# Editing a nanobody against a Deinococcus PRC-barrel protein

The starting design was a 114-residue nanobody directed at a PRC-barrel domain-containing protein from Deinococcus.

Target sequence: MQPEYLRATALRGLPVQQGNEQIGTLGGLVYDHAARRVRGFTVRSGERTLNVWWADVDGLTRQALQVRTGIPLSHLWHGLGSVARRPVDTLTVRLPDGGGTLFVLDAFLDPTTERIVAYEVGALPRAAAARRGLRIPAADLSWTGQEFRPLGAAIPCLKAVQATLDASVLLRAP

Starting nanobody: QVQLVESGGGLVQAEGSLRLSCLVSGDYFSDAALGWYRQAPGKQREFVARISYDGTTYYADSVRGRFTISKDNSKKTLYLQMGSLQPEDTAVYYCRLGTLVTYWGQGTQVTVSS

The predicted pose of the binder on its target:
Amino acid sequence: MQPEYLRATALRGLPVQQGNEQIGTLGGLVYDHAARRVRGFTVRSGERTLNVWWADVDGLTRQALQVRTGIPLSHLWHGLGSVARRPVDTLTVRLPDGGGTLFVLDAFLDPTTERIVAYEVGALPRAAAARRGLRIPAADLSWTGQEFRPLGAAIPCLKAVQATLDASVLLRAP
Amino acid sequence: QVQLVESGGGLVQAEGSLRLSCLVSGDYFSDAALGWYRQAPGKQREFVARISYDGTTYYADSVRGRFTISKDNSKKTLYLQMGSLQPEDTAVYYCRLGTLVTYWGQGTQVTVSS
Repeated sequence: MQPEYLRATALRGLPVQQGNEQIGTLGGLVYDHAARRVRGFTVRSGERTLNVWWADVDGLTRQALQVRTGIPLSHLWHGLGSVARRPVDTLTVRLPDGGGTLFVLDAFLDPTTERIVAYEVGALPRAAAARRGLRIPAADLSWTGQEFRPLGAAIPCLKAVQATLDASVLLRAP
Repeated sequence: QVQLVESGGGLVQAEGSLRLSCLVSGDYFSDAALGWYRQAPGKQREFVARISYDGTTYYADSVRGRFTISKDNSKKTLYLQMGSLQPEDTAVYYCRLGTLVTYWGQGTQVTVSS
């Protein structure tokens, strides 16, 4: 039986609790794309944004994300510093040899581990996408520090994704 | 499927020591967070210790300095070395794998006599 992976964007807005107290809602995940891991998440708490390390997660219960008790809220505020918090669905994939840019629509998480197992990639950004993208194994994308580059078999797959875009929008050269 | 089997519990005198083991079957041992929880009669299950995939350890304040969590990736075994045991440490101890979705062992009884 294959475990069902979670879409990273589906976690947005999830209640976040510490013990029995709701401390806010999940704003987004904090990633280490080079290591293909989740490092933590942001919590919207009134007008503040708090940061929580993934190591301090105590499970998912009744559709709320649990943060373990015994950590001070001040730690939550400054714990991640300037760690990159770009939403996963604002990231891009750069095809080689001037082949253009594709867009990350989502990431798939192994709910048992801290791993990012795959990304969903499409020809249009999430706000404009009418269709699901293609699921690319995370190991087949290389993180440059700003965007992804495809590796190996992902290259022809993603070129095919771009080729299905409306011809009036994209160059189909060579 | 993932299975967790605890061992090493038993009866021990106050100030004594025990070492718990948790053998994990399955492929995700080195990639998942692992931890120990405990449940005393009439109480809720509580966090004891956790070790992340990269070896970083975390402890409940009540056990800090007395308990040590560790793991051996080659043996797929998680350990809890418990020292300076007190009657308040009496509980069923559970091994846990995972963060959002978790797997639990059946538990092992630790009883600390005064």

Residues are numbered sequentially along each chain, not by an antibody scheme. All structures and outcomes here were computed, and none was confirmed by experiment.

The nanobody's CDR3 lay between two stretches of the target, with T99, L100 and V101 forming backbone hydrogen bonds to target G59 and L60 on one side and P111 and T112 on the other. Binder D31, in CDR1, made a salt bridge with target R37, while binder R50 and R96 both paired with target D58. Each mutant was built on the best design so far, the current lead, and compared with it.

## 1. A32G + L100F

The A32G + L100F mutant showed a large loss of predicted affinity. In CDR1, A32 had rested against target T113, and in CDR3, L100 had nestled among target W54, L60 and P111. Glycine may have loosened its loop, or phenylalanine may have crowded that hydrophobic site. No reliable pose emerged to distinguish these explanations.

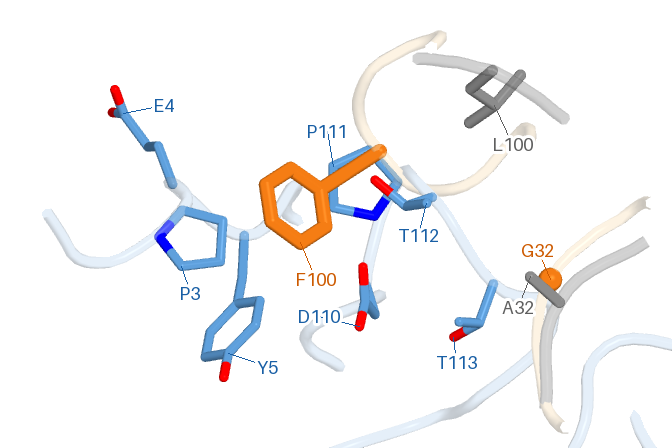
L100F and A32G overlaid on the earlier pose near target Y5, P111 and T113, with old side chains gray, new ones orange and target residues blue. These views use one predicted model apiece and draw its polar contacts as dashes; only those that persist from model to model count as bonds in the text.

## 2. Y53F + L97Y

When Y53F + L97Y was introduced, the computed verdict was severe impairment, with no settled placement. Y53 in CDR2 had leaned on target R37 and E114, whereas L97 in CDR3 only grazed target T112. Losing a hydroxyl beside charged residues could have mattered, as could adding bulk to CDR3.

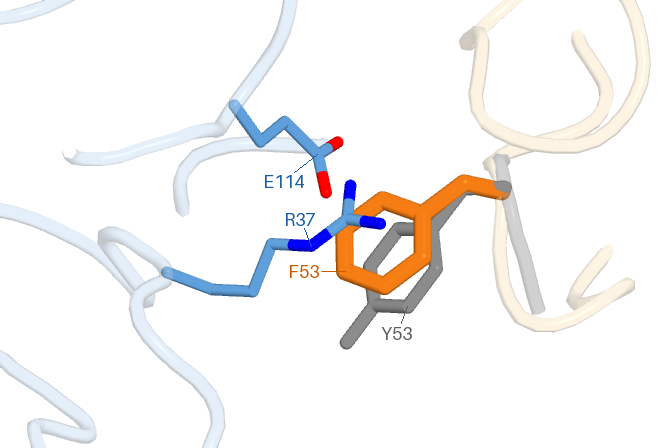
Y53F overlaid on the earlier pose beside target R37 and E114.

## 3. D31E + Y53N + G98R

The D31E + Y53N + G98R mutant was predicted to bind far worse, and its position was uncertain. Glutamate kept the charge that D31 had offered target R37 but lengthened its reach. Asparagine removed the ring beside target R37 and E114, and arginine replaced a CDR3 glycine near target T112, where flexibility may have been needed.

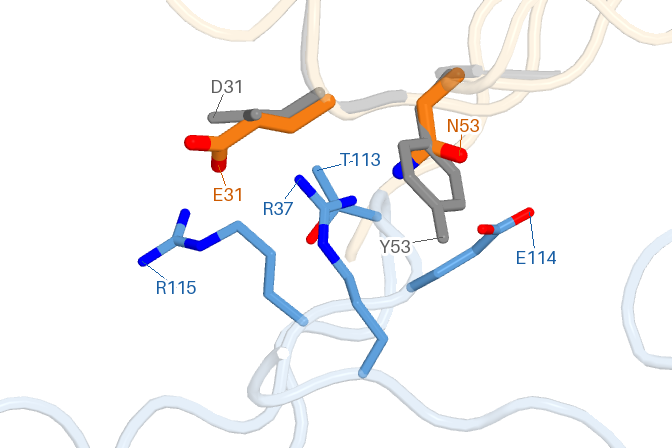
D31E and Y53N overlaid on the earlier pose near target R37, E114 and R115.

## 4. R50K + Y58K + V101A

R50K + Y58K + V101A brought a steep drop in predicted affinity and no dependable complex. Besides its salt bridge, binder R50 in CDR2 had hydrogen-bonded to the backbone of target A55 and V57, a network that lysine's single amino group would struggle to reproduce. The other edits removed the binder's ring against target A55 and trimmed its contact with target P111.

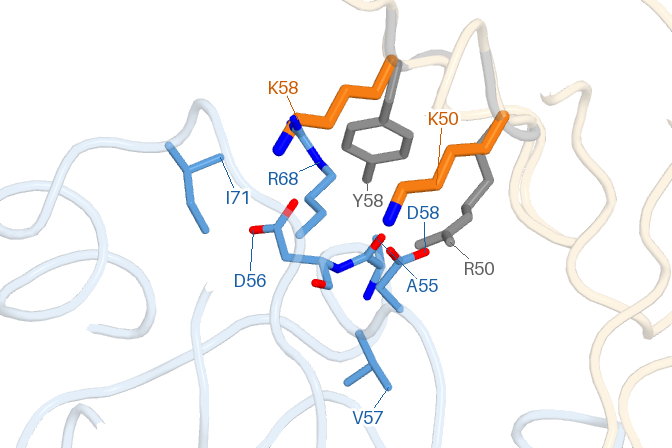
R50K and Y58K overlaid on the earlier pose near target A55, V57 and D58.

## 5. D31E + Y53R + R96F

With D31E + Y53R + R96F, modelled binding was badly impaired and the pose unresolved. Phenylalanine could not replace the salt bridge from binder R96 to target D58, and the new arginine risked repulsion from target R37. D31E had now appeared in two unsuccessful mutants, though never alone.

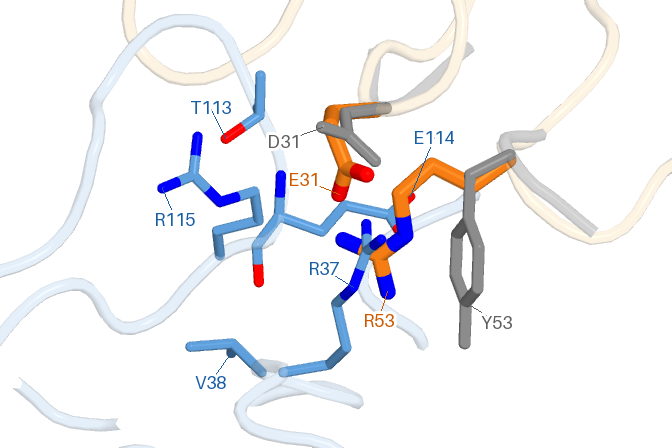
D31E and Y53R overlaid on the earlier pose near target R37, E114 and R115.

## 6. S52T + Y53W + Y58L

The S52T + Y53W + Y58L mutant was predicted to bind better and became the current lead. All three edits lay in CDR2. Binder S52 had only brushed target E114, but T52 settled against target A55, which binder L58 touched as the tyrosine had. Binder W53 kept the contact with target R37 and gave up that with E114.

Elsewhere, binder D31 lost its packing with target T113, and binder T99 with target W54. Threonine's extra methyl group or the broader ring against arginine may have outweighed these losses, but no edit could be credited individually.

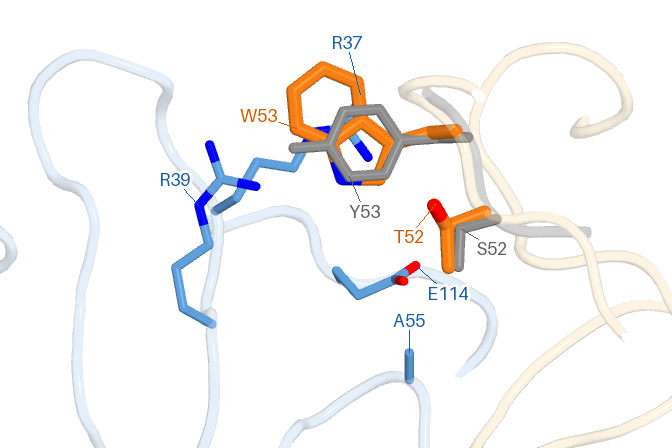
Y53W and S52T with target R37, R39, A55 and E114.

## 7. R50S + R96L + V101N

For R50S + R96L + V101N, predicted affinity fell sharply and no clear binding mode remained. Both binder arginines that had paired with target D58 were gone, plausibly leaving its charge uncompensated. Asparagine also put a polar group where valine had met the nonpolar ring of target P111.

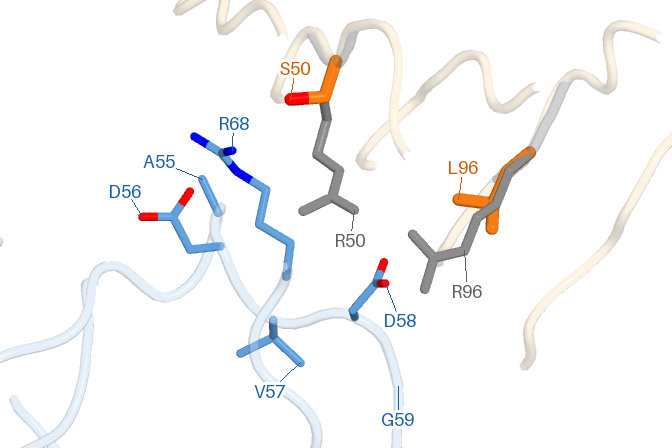
R50S and R96L overlaid on the earlier pose near target A55, V57 and D58.

## 8. A32G + Y103H

Introducing A32G + Y103H greatly impaired computed binding and left the placement in doubt. In the current lead, binder A32 merely skimmed target T112 to E114, while binder Y103 in CDR3 lay against T112. Histidine offered less surface and glycine more flexibility, but such modest contacts did not readily explain so large a loss.

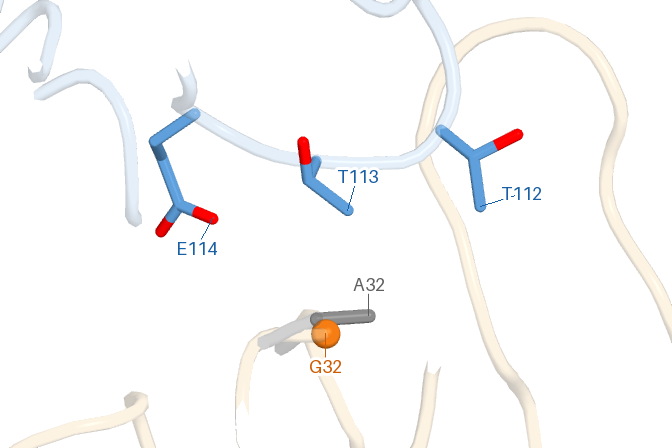
A32G overlaid on the earlier pose beside target T112, T113 and E114.

## 9. D31V + L100K

The D31V + L100K mutant was expected to bind much worse, and it had no trustworthy pose. Binder D31 had by now been pairing with both target R37 and R115, which valine could not do. Lysine brought a charge to the hydrophobic site at target W54, L60 and P111. Either mismatch might have sufficed.

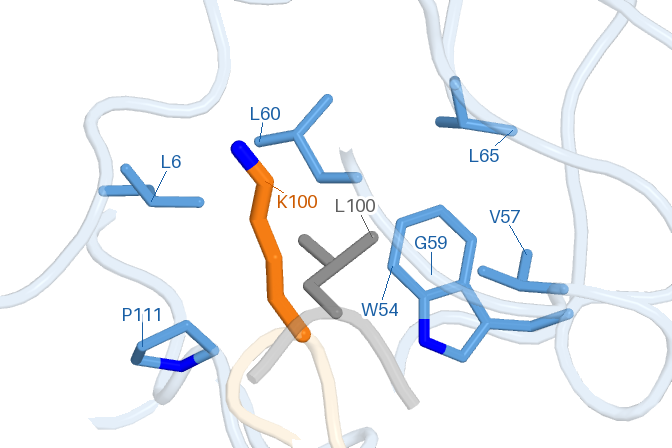
L100K overlaid on the earlier pose among target W54, L60, L65 and P111.

## 10. Y28S + R50N

Y28S + R50N gave a large predicted affinity loss, without a well-defined complex. Serine removed the CDR1 ring that had covered target T112 and T113. Asparagine could still donate hydrogen bonds, but it lacked the charge and reach that R50 had presented to target D58.

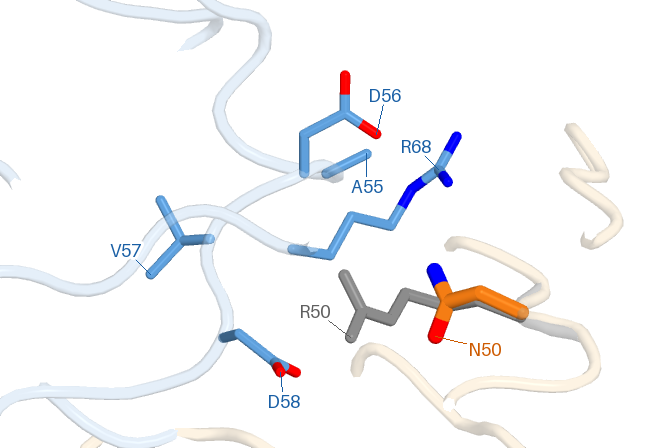
R50N overlaid on the earlier pose near target A55, V57 and D58.

## 11. A33E + L58I

Once A33E + L58I was introduced, the prediction was of heavy impairment, with the orientation undetermined. A33 in CDR1 had sat at the edge of target E114, so glutamate may have brought like charges together. Isoleucine preserved the hydrophobic character of binder L58 against target A55, though its different branching might have fitted poorly.

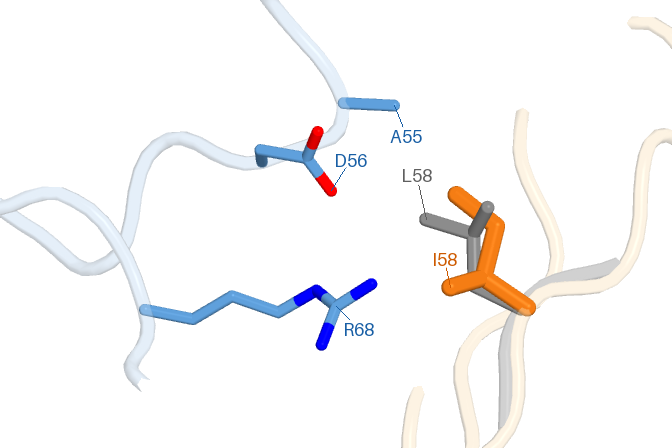
L58I overlaid on the earlier pose near target A55, D56 and R68.

## 12. R50D + V101F

The R50D + V101F mutant bound far worse in the prediction, which found no convincing pose. Aspartate reversed the binder's charge opposite target D58, probably turning attraction into repulsion. Phenylalanine added bulk where binder V101 had come close enough to target P111 for backbone hydrogen bonding.

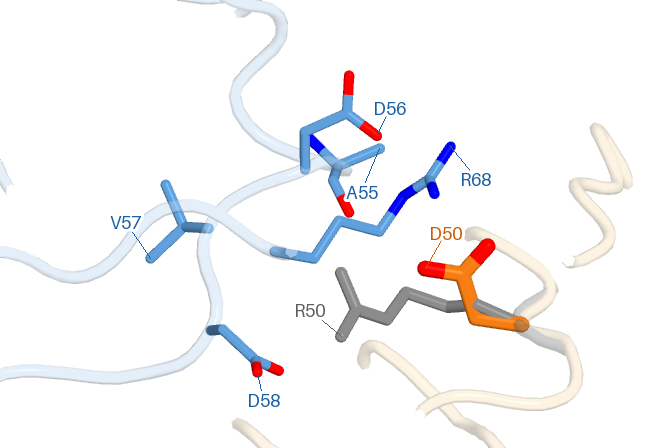
R50D overlaid on the earlier pose near target D56, D58 and R68.

## 13. D31Y + T99Q + V101L

With D31Y + T99Q + V101L, predicted affinity dropped greatly and the arrangement was unclear. Tyrosine removed the acid facing target R37 and R115. Binder T99 had touched target V57, and V101 target P111. Both branch close to the backbone, which favors an extended chain, so their replacements may have unsettled the backbone pairing of CDR3.

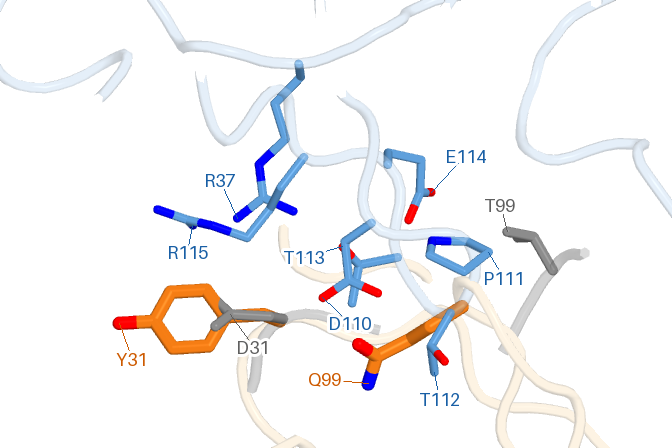
D31Y and T99Q overlaid on the earlier pose near target R37, T112 and R115.

## 14. R50Y + L100S

When R50Y + L100S was introduced, computed binding suffered severely and no firm pose was obtained. Tyrosine could not maintain the salt bridge to target D58, and serine was probably too small and polar to fill the space leucine had occupied beside target W54, L60 and P111.

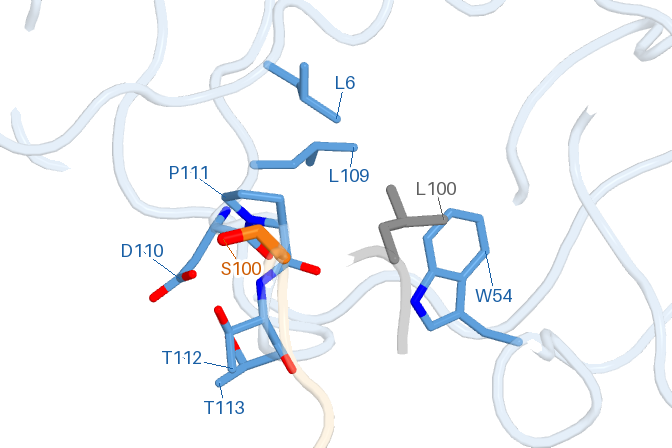
L100S overlaid on the earlier pose near target L6, W54 and P111.

## 15. T56R + T99F

The T56R + T99F mutant was predicted to bind better and became the current lead. Binder T56 in CDR2 had made no consistent contact, whereas R56 lay against target W53, albeit near the like charge of target R39. Binder F99 extended threonine's contact with target V57 to F41, W54, T113 and E114, keeping the backbone bond to target T112 but not that to G59.

Binder A33 and T52 gained contact with target W54 as binder L100 lost it, and binder W53 formed a hydrogen bond to target E114. The added packing may have offset both the repulsion and the loss of the salt bridge from binder R96 to target D58.

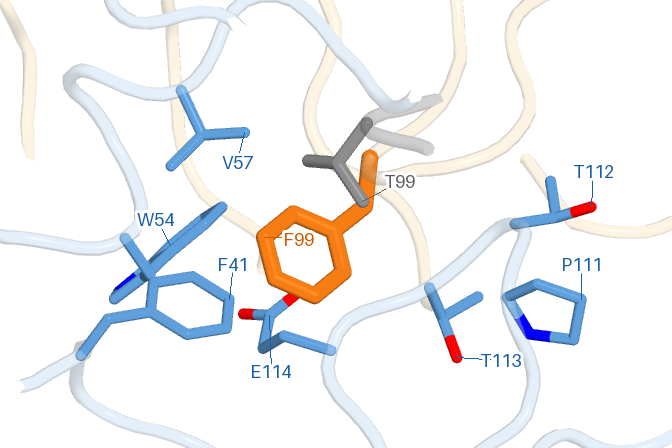
T99F with target F41, W54, V57, T113 and E114.

## 16. R56V + F99T

R56V + F99T produced a large gain in predicted affinity, and this mutant became the current lead. Binder V56 kept the contact with target W53 without placing a positive charge beside target R39. The restored T99 no longer reached target F41, but it touched W54, A55 and V57, regained its backbone bond to G59 and hydrogen-bonded to the backbone of P111.

The pose also shifted. Binder D31 and A32 closed onto target T113, and D31 exchanged its backbone bond with target R37 for one with E114. Binder A33 left target W54, and framework Y37 lost its hydrogen bond to target D58.

Because position 99 had reverted, this design differed from mutant 6 only by T56V, which isolated that edit as a predicted benefit. Valine has nearly threonine's shape without the hydroxyl, and probably suited the target's tryptophan better.

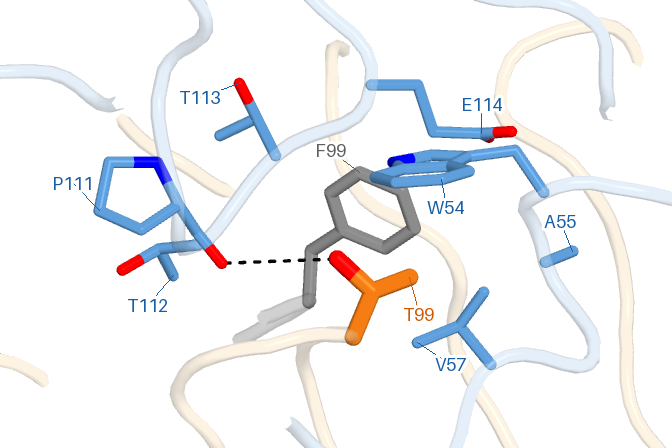
F99T with target W54, A55, V57 and P111.

## 17. D31T + L58D + V101R

On introducing D31T + L58D + V101R, predicted binding was strongly impaired and the pose lost definition. Threonine gave up the salt bridges to target R37 and R115. Binder L58 had been only loosely near target D56, H75 and L76, but aspartate there risked repelling that acid. Arginine put a long, charged chain where valine had fitted against target P111.

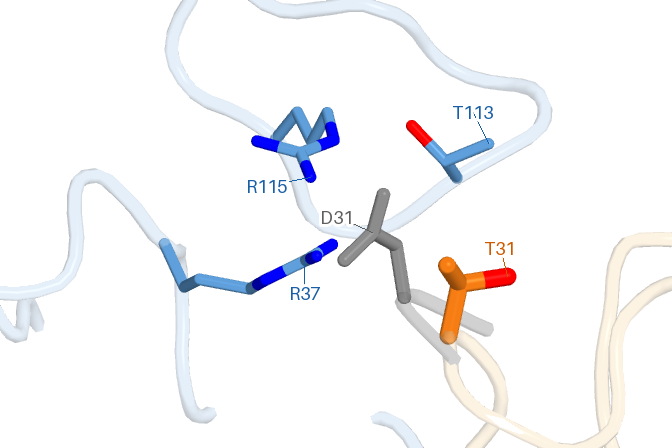
D31T with target R37, T113 and R115.

## What the predictions favor

The best design was mutant 16, carrying S52T, Y53W, T56V and Y58L. It had a confidently modelled interface and was predicted to bind far better than the starting nanobody.

Final nanobody: QVQLVESGGGLVQAEGSLRLSCLVSGDYFSDAALGWYRQAPGKQREFVARITWDGVTLYADSVRGRFTISKDNSKKTLYLQMGSLQPEDTAVYYCRLGTLVTYWGQGTQVTVSS

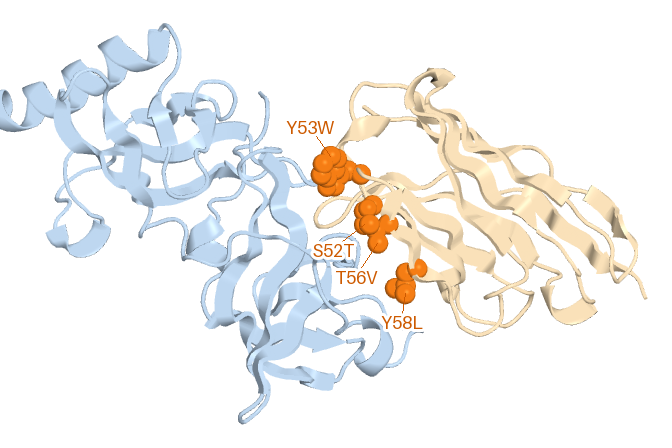
The final complex, with the target pale blue, the binder pale orange and side chains changed from the start as orange spheres.

The predictions favored a compact CDR3, with binder T99, L100 and V101 pairing their backbones with target G59 and P111 and covering the nonpolar surface of target W54, V57 and P111. Phenylalanine was tolerated at 99, but the best design used threonine. Around this core, binder Y28 and Y103 laid aromatic rings on target T112, and framework F47 met target R68 and I71.

They also favored complementary charges. Binder D31 faced target R37 and R115, and binder D54 faced target R39. Binder R96 paired with target D58, and binder R50 with target D56 in the final pose, despite the nearby target R68. In CDR2, the preferred side chains were a broad aromatic at 53, against target R37 and R39, and a small hydrophobic one at 56, against target W53.

Every mutant that replaced binder D31, R50, R96, L100 or V101 fared far worse in the predictions, although each carried other edits too. With that caveat, the results argued against removing those charges, changing the size or polarity of binder 100 and 101, or putting glycine at binder 32.